# Nanobody design against a DUF4422 domain-containing protein

The target is a DUF4422 domain-containing protein from Pseudomonadota, possibly one domain of a larger chain: MKKLAIMVAAHKAYEFPADEGYLPVQVGRAIAPAALPFAGDDSGENISDLNRSFCELTGLYWMWKNVRAEAYGLSHYRRHFRPLGEGVEVAGQRVATSAELSGLLARHDIVLSRPRNYWIESVRKHYQNAHNGEDLVALERVIRERSPEYLHAFDETLSRTRVSLYNMFVMREAHFDAYCRWLFDILFEMRKRIAWQEYGPYQGRVFGFLGERLLNVWTLHNIPVERVAYLPVVNLEGEDLVEKAKGLLKRKLTGVKPA

The starting binder is a nanobody of 122 residues: QVQLQESGGGLVQPGGSLRLSCSASGSISNAIMLGWYRQALGKQRELVANIYRSGITIYIDSVKGRFTISRDNAKNMVYLQMNSLKPEDTAVYFCNAFANKPSSGSGVGYYWGQGTQVTVSS

Predicted structure:
């Protein structure tokens, strides 16, 4: 059994960390215009055909059902955790090795991305401004009905101004299984309740958006704060923080959000 | 650079077995992923099996339980053991390696063999 399996969610060819823990996977292979020359999330038990609405979570589901390891992680072809030491080189930059990330699990229960700070608004308000706020109403109802012990963590997470994004994590198998079981129970129920089929191309990614918040909810409920490790994210293609800040302010001032 | 050459194809009756071999001219220990793909006449090339650098193996559903991918880094070899062969397995089989190019930032290399024919027919 492998010590750590880190799925690298990809929809195009890219340079990947040459480290034995990293597993490039084409997410949404079942609906992709072309198969990439590496593994896809469309074998065994899978939800690959739901990728338009679940995004990288189709790869997460596939890993949960088809990959056996002692610990699991999720990253993206262009986003990885920052190295703790030497790291491994990819695309002219350095990212964490699977050994460095496994080492964090000696004293922590989960590794998450350093939270994005929304400064002027709560996570709830940011979601309402950027997406369909009625999805959060439905989500609260689903949590109340199916796992009401999570309601405090849900309310607390949404009231904060900081949230770990990208669905990125590292955690041991027992936590991974518990997280996936809860996450997909909630998201499949949400799929029955909201009109996600009527959303446009961007907003239709709704279960990916909800999953990002739900990872924070699950962590707050299940993991003592001192056992959460936060690491910065290396973006291999760079990130225009000024343009993102402009978009945040524009949405807050105008109410206009991407379709 | 990695150059790949397949061998072990041939004609076999349904229910038979074949072992495909793929020799590499460079070290495969640095490959991110190795695999076997196949292409039936008139169809697109499809994945059969992958083996990650970690040793984790992935198979398409139609071959699971019948085919086994393996690697021998010391000999620079990749293998596909094919058991319980069916006529539907008839195709040209290609060995593949996926690795970063030697210069960081230069992208990725996909390295393919020339293919070996497998024909399952009575």
């Amino acid at each position: 059994m492998k010590k750590l399996a880190i799925m690298v969610a990809a929809h195009k060819a890219y340079e990947f960390p040459a480290d034995e823990g990293y597993l490039p996977v084409q997410v949404g292979r079942a609906i992709a215009p072309a198969a990439l020359p590496f593994a896809g999330d469309d074998s065994g038990e899978n939800i690959s055909d739901l990728n338009r609405s679940f995004c990288e979570l189709t790869g997460l589901y596939w890993m949960w059902k088809n990959v056996r390891a002692e610990a699991y992680g999720l990253s993206h072809y262009r986003r990885h955790f920052r190295p703790l030491g030497e790291g491994v080189e990819v695309a002219g930059q350095r990212v964490a090795t699977s050994a460095e990330l496994s080492g964090l699990l000696a004293r922590h229960d989960i590794v998450l991305s350093r939270p994005r700070n929304y400064w002027i608004e709560s996570v709830r308000k940011h979601y309402q401004n950027a997406h369909n706020g009625e999805d959060l109403v439905a989500l609260e109802r689903v949590i109340r009905e199916r796992s009401p012990e999570y309601l405090h963590a849900f309310d607390e997470t949404l009231s904060r101004t900081r949230v770990s994004l990208y669905n990125m994590f590292v955690m041991r198998e027992a936590h991974f299984d518990a997280y996936c079981r809860w996450l997909f129970d909630i998201l499949f129920e949400m799929r029955k309740r909201i009109a996600w089929q009527e959303y446009g191309p961007y907003q239709g990614r709704v279960f990916g958006f909800l999953g990002e918040r739900l990872l924070n909810v699950w962590t707050l409920h299940n993991i003592p704060v001192e056992r959460v490790a936060y690491l910065p994210v290396v973006n291999l293609e760079g990130e225009d923080l000024v343009e993102k800040a402009k978009g945040l302010l524009k949405r807050k001032l105008t109410g206009v959000k991407p379709a | 650079q990695v150059q790949l050459q397949e061998s072990g194809g041939g004609l076999v009756q349904p229910g038979g077995s074949l072992r495909l071999s793929c020799s590499a001219s460079g070290s495969i220990s640095n490959a991110i992923m190795l695999g076997w793909y196949r292409q039936a006449l008139g169809k697109q090339r499809e994945l059969v099996a992958n083996i990650y650098r970690s040793g984790i193996t992935i198979y398409i559903d139609s071959v699971k339980g019948r085919f086994t991918i393996s690697r021998d880094n010391a000999k620079n070899m990749v293998y596909l053991q094919m058991n319980s062969l069916k006529p539907e397995d008839t195709a040209v089989y290609f060995c593949n390696a996926f690795a970063n190019k030697p210069s960081s930032g230069s992208g990725v290399g996909y390295y393919w063999g020339q293919g070996t024919q497998v024909t399952v027919s009575s």

Residues are numbered sequentially along each chain, without an antibody numbering scheme. All structures and binding effects described here are computed, and none has been measured.

The site consists mostly of loops and strands. Target Phe16, Leu23, Pro24, Pro37, Phe38 and Ala39 offer a nonpolar surface, with Trp62 contributed by a helix. Around it lie charged target residues, including Lys2, Glu15, Glu20 and Glu89. The nanobody engages this site with all three CDRs and part of its framework. Each variant is built on the best design so far, the incumbent, and compared with it.

## Ser104Ala

Ser104Ala, in CDR3, leaves predicted binding about the same. The serine hydrogen-bonds to target Glu89 and the backbone of target Gly92, whereas alanine, with no hydroxyl, only grazes them. Binder Ser106 gains a backbone hydrogen bond to target Glu15, and binder Asp61 loses contact with target Ser43. The serine's bonds appear dispensable or compensated, and the starting design remains the incumbent.

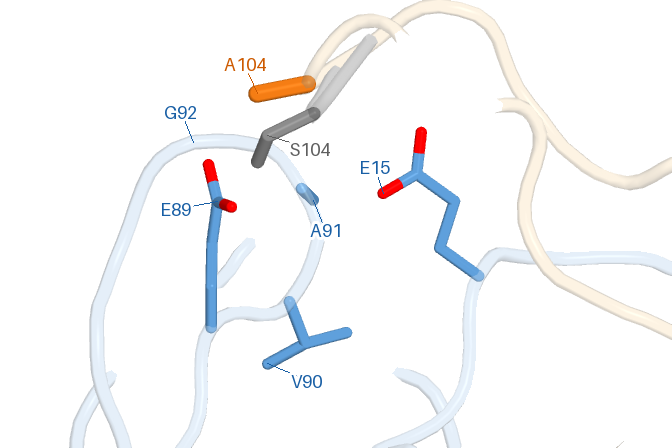
Binder Ser104Ala near target Glu15, Glu89 and Gly92, with the old side chain in gray, the new one in orange and target residues in blue. The close-ups each come from a single predicted structure, whose polar contacts are dashed; the text goes by what most predictions agree on, which may be fewer bonds.

## Gly107Leu

With Gly107Leu in CDR3, the nanobody is predicted to bind more weakly. Glycine only brushes target Glu15, while leucine rests against it, and binder Asn50 loses its packing with target Ala39. A charged glutamate is a poor partner for a hydrophobic side chain, and the loop may also need a backbone shape that glycine adopts more easily. Gly107 stays.

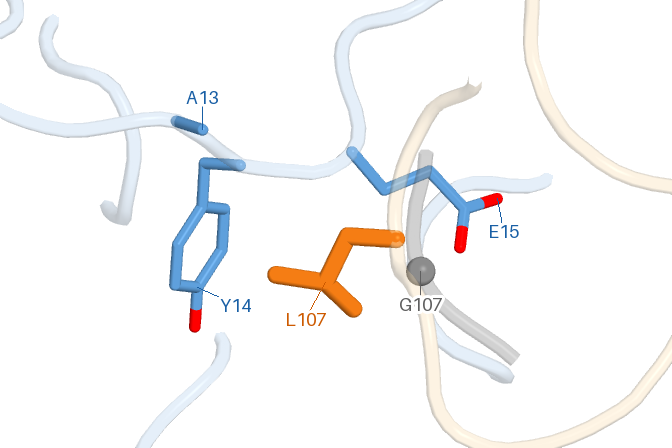
Binder Gly107Leu beside target Ala13, Tyr14 and Glu15.

## Tyr52Phe and Tyr110Gly

Predicted affinity decreases when Tyr52Phe in CDR2 is paired with Tyr110Gly in CDR3. Phe52 keeps the ring's contacts with target Leu23, Pro24 and Ala39 but loses the hydrogen bond to the Pro24 backbone. Gly110 gives up a ring that lay against target Ala13 and Pro37, although binder Phe98 now reaches Pro37. Either loss could explain the result, and neither mutation is kept.

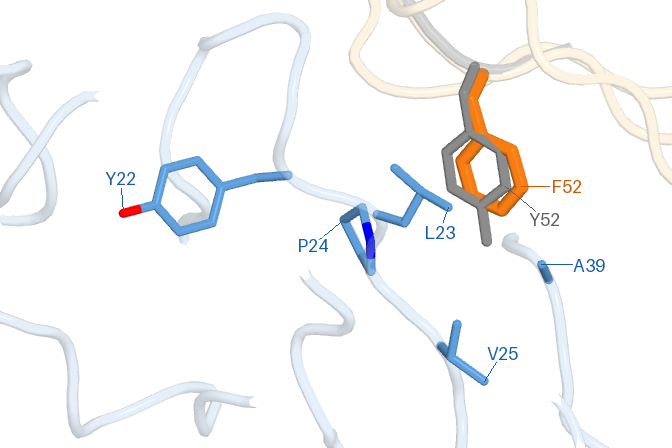
Binder Tyr52Phe with target Leu23, Pro24 and Ala39.

## Ile56Asp and Val108Asp

Ile56Asp in CDR2 and Val108Asp in CDR3 together make predicted binding much weaker. The variant cannot be placed reliably on the target, so only the old contacts are informative. Ile56 lies against target Lys2 and Leu23, and Val108 against target Tyr14 and Glu15. Burying carboxylates at these positions is probably costly, and Asp108 might also repel Glu15. The two effects cannot be separated, and the incumbent stands.

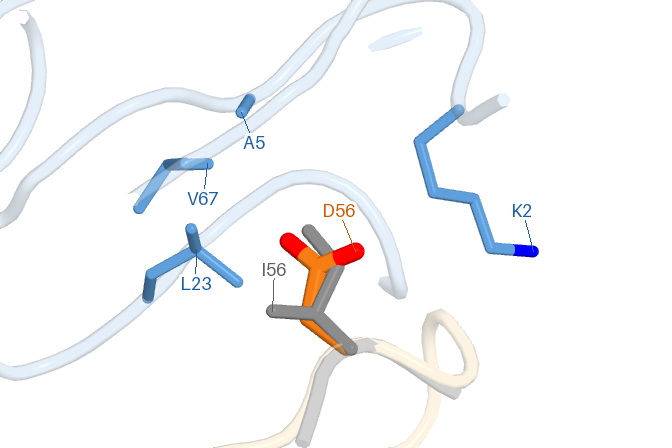
Binder Ile56Asp near target Lys2, Ala5, Leu23 and Val67, with the variant laid onto the earlier design's pose.

## Ile58Val and Tyr110Phe

Ile58Val in CDR2 and Tyr110Phe in CDR3 together make predicted binding stronger. Val58 retains contact with target Ala39 and Trp62, and Phe110 with target Ala13 and Pro37. Binder Arg53 additionally reaches target Ala18. Each mutation trims a side chain while preserving its partners, so the contacts say little about the cause. Valine may fit more comfortably beside the tryptophan, or phenylalanine may better suit its nonpolar neighbors. Both are carried forward in the new incumbent.

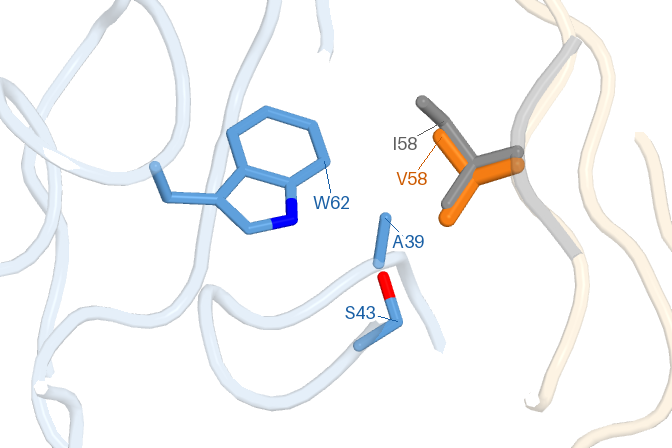
Binder Ile58Val with target Ala39, Ser43 and Trp62.

## Arg53Leu

Predicted affinity is essentially unchanged by Arg53Leu in CDR2. Leucine keeps the contacts with target Ala18 and Glu20 and adds Asp19, while binder Ser54 loses a backbone hydrogen bond to target Lys2. Despite the acidic surroundings, the arginine's positive charge seems to offer little advantage over plain packing. The incumbent keeps Arg53.

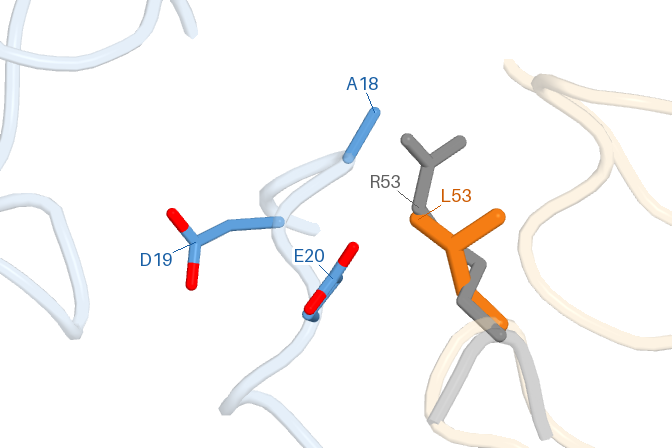
Binder Arg53Leu beside target Ala18, Asp19 and Glu20.

## Asn50Tyr and Asn100Arg

The variant carrying Asn50Tyr in CDR2 and Asn100Arg in CDR3 is predicted to bind far more weakly. No dependable binding arrangement emerges. In the incumbent, Asn50 sits against target Phe38 and Ala39 and hydrogen-bonds to the Ala39 backbone. Asn100 touches target Glu15 and bonds to the backbone of target Phe16. Much larger side chains may not fit where these compact amides meet the main chain, though either mutation could be responsible. Both are dropped.

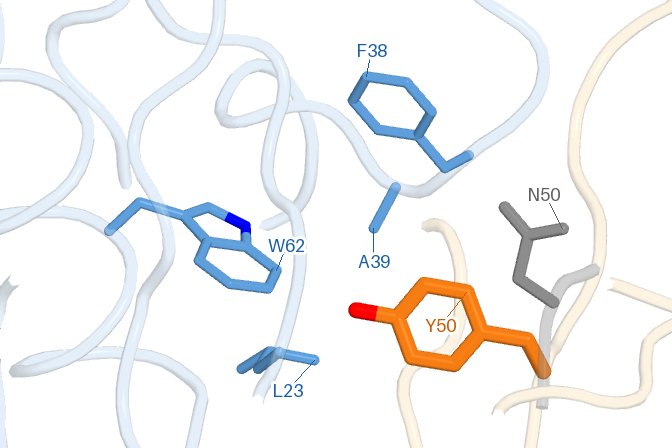
Binder Asn50Tyr among target Leu23, Phe38, Ala39 and Trp62.

## Asn100Ser and Val108Gly

Combining Asn100Ser with Val108Gly, both in CDR3, sharply decreases predicted affinity. Ser100 loses the hydrogen bond to target Phe16 and the contact with Glu15, and only skims target Ala18. Gly108 gives up packing against target Tyr14 and Glu15, while its backbone now bonds to that of Phe16.

Other contacts shift too: binder Phe110 trades target Ala13 for Phe38, and binder Asn96 gains a bond to the backbone of target Pro37. The loop appears to settle differently, and its new bonds do not seem to replace what the two side chains provided. The incumbent is retained.

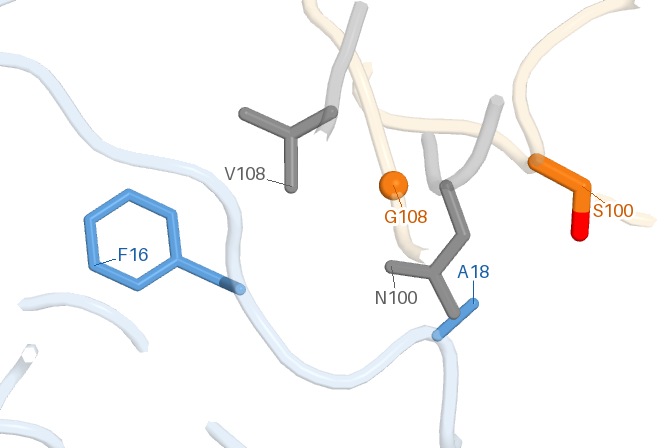
Binder Val108Gly and Asn100Ser near target Phe16 and Ala18, with the old binder laid onto the new pose.

## Ile32Leu

Ile32Leu, in CDR1, makes no appreciable difference to predicted binding. Leucine still meets target Phe16 and Ala18 but loses Pro24, and binder Val108 loses contact with target Glu15. The position seems to tolerate either branching pattern in a hydrophobic side chain of this size. Ile32 stays.

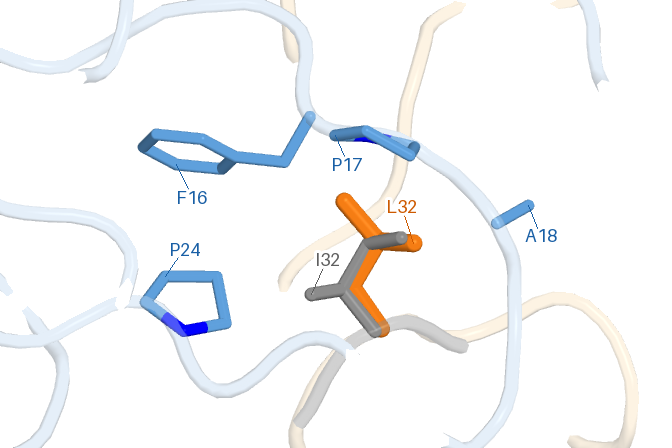
Binder Ile32Leu with target Phe16, Pro17, Ala18 and Pro24.

## Ile32Leu and Val58Ile

Predicted binding is weaker when Ile32Leu is joined by Val58Ile. Leu32 again loses target Pro24, Ile58 touches target Ala39 and Trp62 as valine does, and binder Tyr52 gains contact with Ala39. These contacts do not explain the decline. Because Ile32Leu alone is neutral on the same incumbent, the return to isoleucine at 58 is the likelier cause, suggesting that valine contributed to the earlier gain. Neither mutation is adopted.

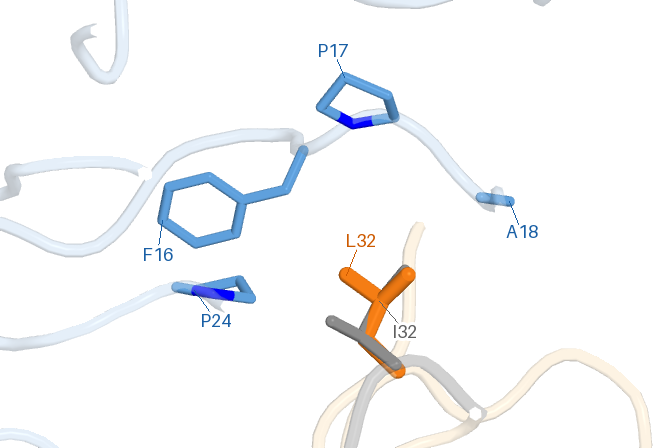
Binder Ile32Leu, in the variant that also carries Val58Ile, beside target Phe16, Ala18 and Pro24.

## Tyr52Leu

Tyr52Leu causes a large decrease in predicted affinity. The modelled complex is too uncertain to yield new contacts. Tyrosine lays its ring against target Leu23 and Pro24 and hydrogen-bonds to the Pro24 backbone, while leucine offers neither a flat face nor a hydroxyl. As the only mutation here, it shows that hydrophobicity alone is insufficient at this position in the predictions. Tyr52 stays.

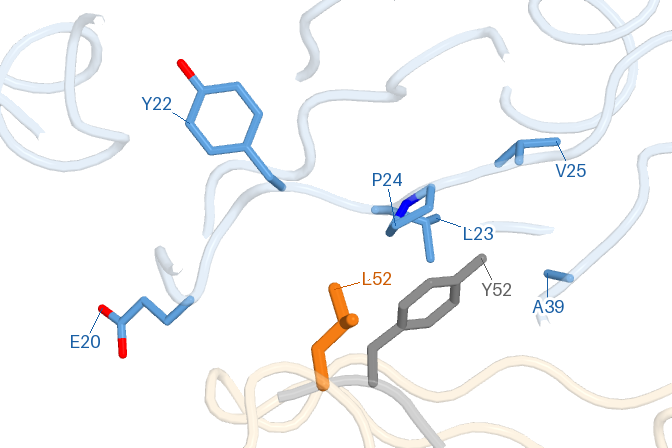
Binder Tyr52Leu near target Tyr22, Leu23, Pro24 and Ala39.

## Ser106Ala

With Ser106Ala in CDR3, the nanobody is predicted to bind about as tightly as before. Position 106 loses its backbone hydrogen bond to target Glu15, but binder Gly105 forms one instead. Binder Ser104 also bonds to target Glu89 and the Gly92 backbone. The loop seems able to exchange one set of polar contacts for another. The mutation is not carried forward.

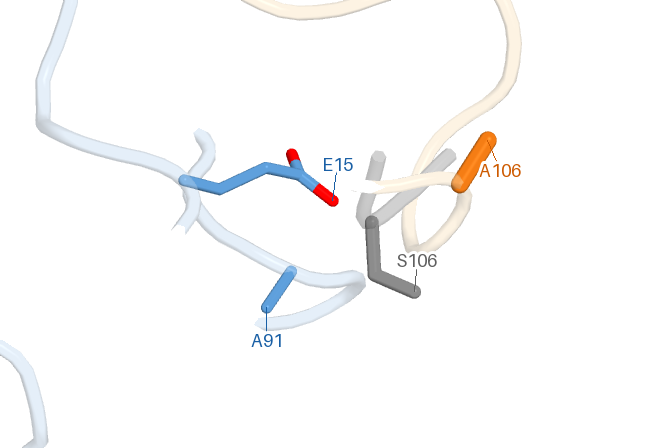
Binder Ser106Ala near target Glu15 and Ala91.

## Phe98Met

The Phe98Met variant, altered in CDR3, is predicted to bind more tightly. Methionine preserves the contacts with target Phe16 and Phe38 and also reaches Pro24. Its flexible chain may follow this nonpolar surface better than a rigid ring, and sulfur interacts well with aromatic faces.

Elsewhere, binder Ser104 gains hydrogen bonds to target Glu89 and Gly92, and binder Gly105 to target Glu15. Those bonds also appear with the neutral Ser106Ala, so they probably do not explain the gain. Binder Asn50 loses contact with target Phe38, and binder Ser54 its bond to target Lys2. Met98 joins Val58 and Phe110 in the incumbent.

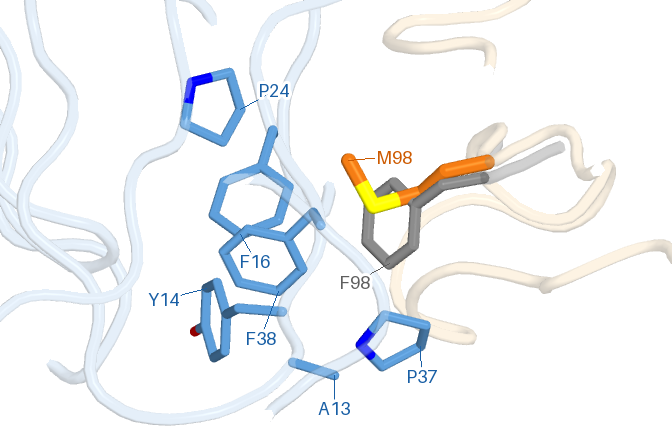
Binder Phe98Met among target Phe16, Pro24, Pro37 and Phe38.

## Tyr52Val and Gly107Glu

Predicted binding becomes far weaker with Tyr52Val and Gly107Glu. Val52 reaches only target Leu23, losing both packing and hydrogen bonding with Pro24. Glu107 barely meets target Glu15, as glycine did, but brings a like charge near it. Other contacts rearrange, with binder Met33 and Asn50 losing target Ala39 and binder Ile56 moving from target Leu23 to Ala5. The Tyr52Leu result makes the missing tyrosine a plausible cause, though Glu107 may contribute. Both mutations are discarded.

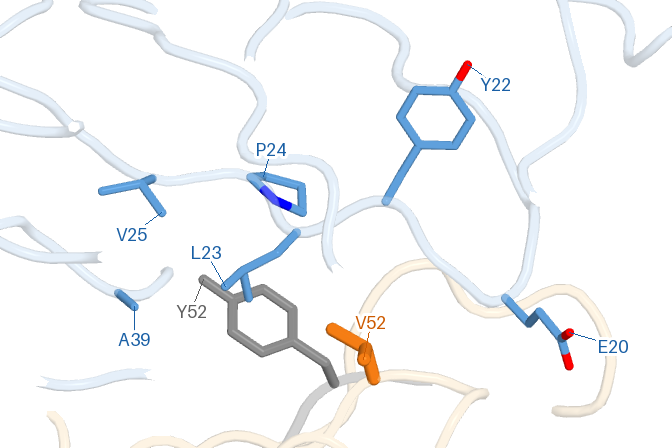
Binder Tyr52Val near target Leu23, Pro24 and Ala39.

## Val58Ala

Val58Ala decreases predicted affinity. Alanine still touches target Trp62 but no longer reaches Ala39. Together with the isoleucine variants, this suggests a narrow size preference: valine spans both target residues, alanine falls short, and isoleucine may be slightly too bulky. Val58 is retained.

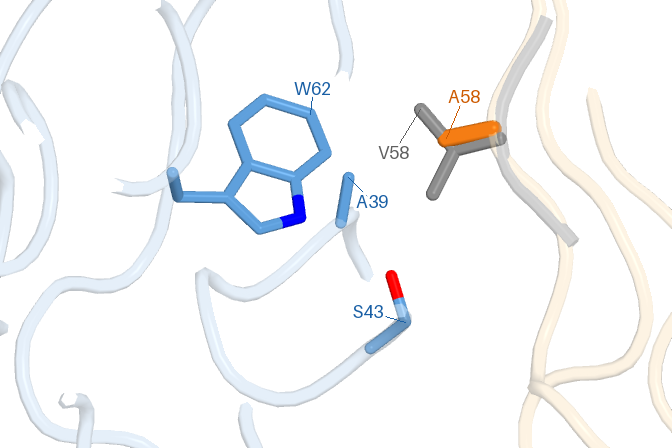
Binder Val58Ala with target Ala39, Ser43 and Trp62.

## Asn30Ser and Ile32Leu

Asn30Ser and Ile32Leu, both in CDR1, leave predicted affinity roughly level. Position 30 has no persistent contact with the target in either form. Leu32 keeps target Phe16 and exchanges Pro24 for Ala18, while binder Ser54 regains its backbone bond to target Lys2. This agrees with the earlier tolerance for leucine, and the incumbent is unchanged.

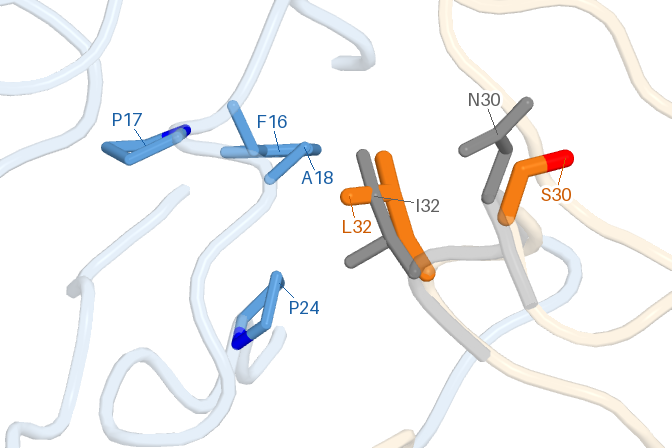
Binder Ile32Leu and Asn30Ser, shown with target Phe16, Ala18 and Pro24.

## Ser104Gly

Ser104Gly makes predicted binding weaker. The hydrogen bonds to target Glu89 and Gly92 disappear, and glycine holds no lasting contact. Binder Gly105 also loses its bond to target Glu15, and binder Met33 its contact with target Ala39. Alanine was tolerated here in the starting design, so losing the hydroxyl is unlikely to be the whole explanation. Another glycine may make this glycine-rich loop too flexible. Ser104 stays.

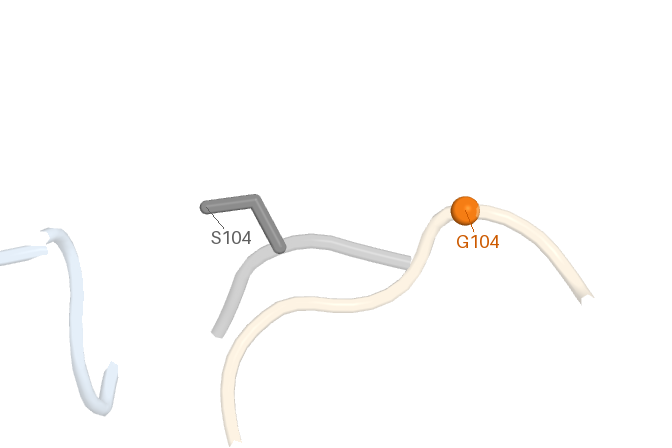
Binder Ser104Gly, with the old binder laid onto the new pose and no target residue close enough to be drawn.

## The resulting design

The best design overall carries Ile58Val, Phe98Met and Tyr110Phe: QVQLQESGGGLVQPGGSLRLSCSASGSISNAIMLGWYRQALGKQRELVANIYRSGITVYIDSVKGRFTISRDNAKNMVYLQMNSLKPEDTAVYFCNAMANKPSSGSGVGFYWGQGTQVTVSS

Its interface is modelled with confidence, and it is predicted to bind much more tightly than the starting nanobody.

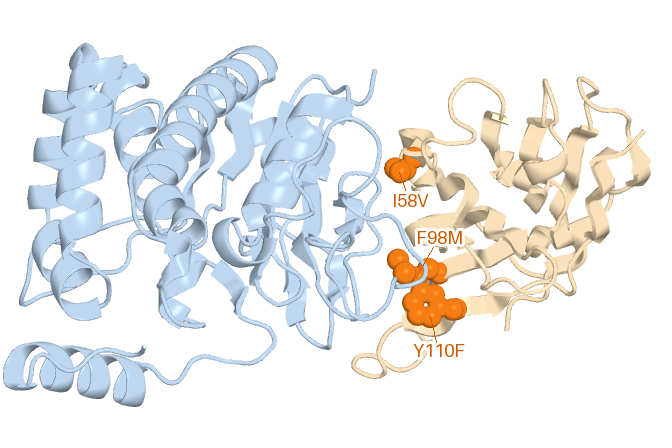
The whole final complex, with the target in pale blue, the binder in pale orange and the side chains that differ from the start as orange spheres.

## What this target wants from a binder

The predictions favor well-fitted nonpolar side chains supported by hydrogen bonds to the target's backbone. Binder position 52 prefers tyrosine, which covers target Leu23 and Pro24 and bonds to the Pro24 backbone. Position 98 favors methionine against target Phe16, Pro24 and Phe38, and position 58 favors valine against target Ala39 and Trp62. Phenylalanine suits position 110, against target Ala13, Pro37 and Phe38, although its benefit is never isolated.

Binder Asn50, Asn100, Ile56 and Val108 look worth preserving, the asparagines for their backbone bonds and the others for packing, but that evidence comes only from paired mutations. Framework Tyr37 and Trp112 contact target Pro37 and remain untested. Binder positions 30, 32, 53 and 106 accept the substitutions tried, and 104 accepts serine or alanine.

The predictions argue against aliphatic replacements for Tyr52, alanine or isoleucine at 58, glycine at 104 and leucine at 107. Less directly, they discourage acidic residues at 56, 107 and 108, bulky ones at 50 and 100, and stripping the side chains from 108 and 110.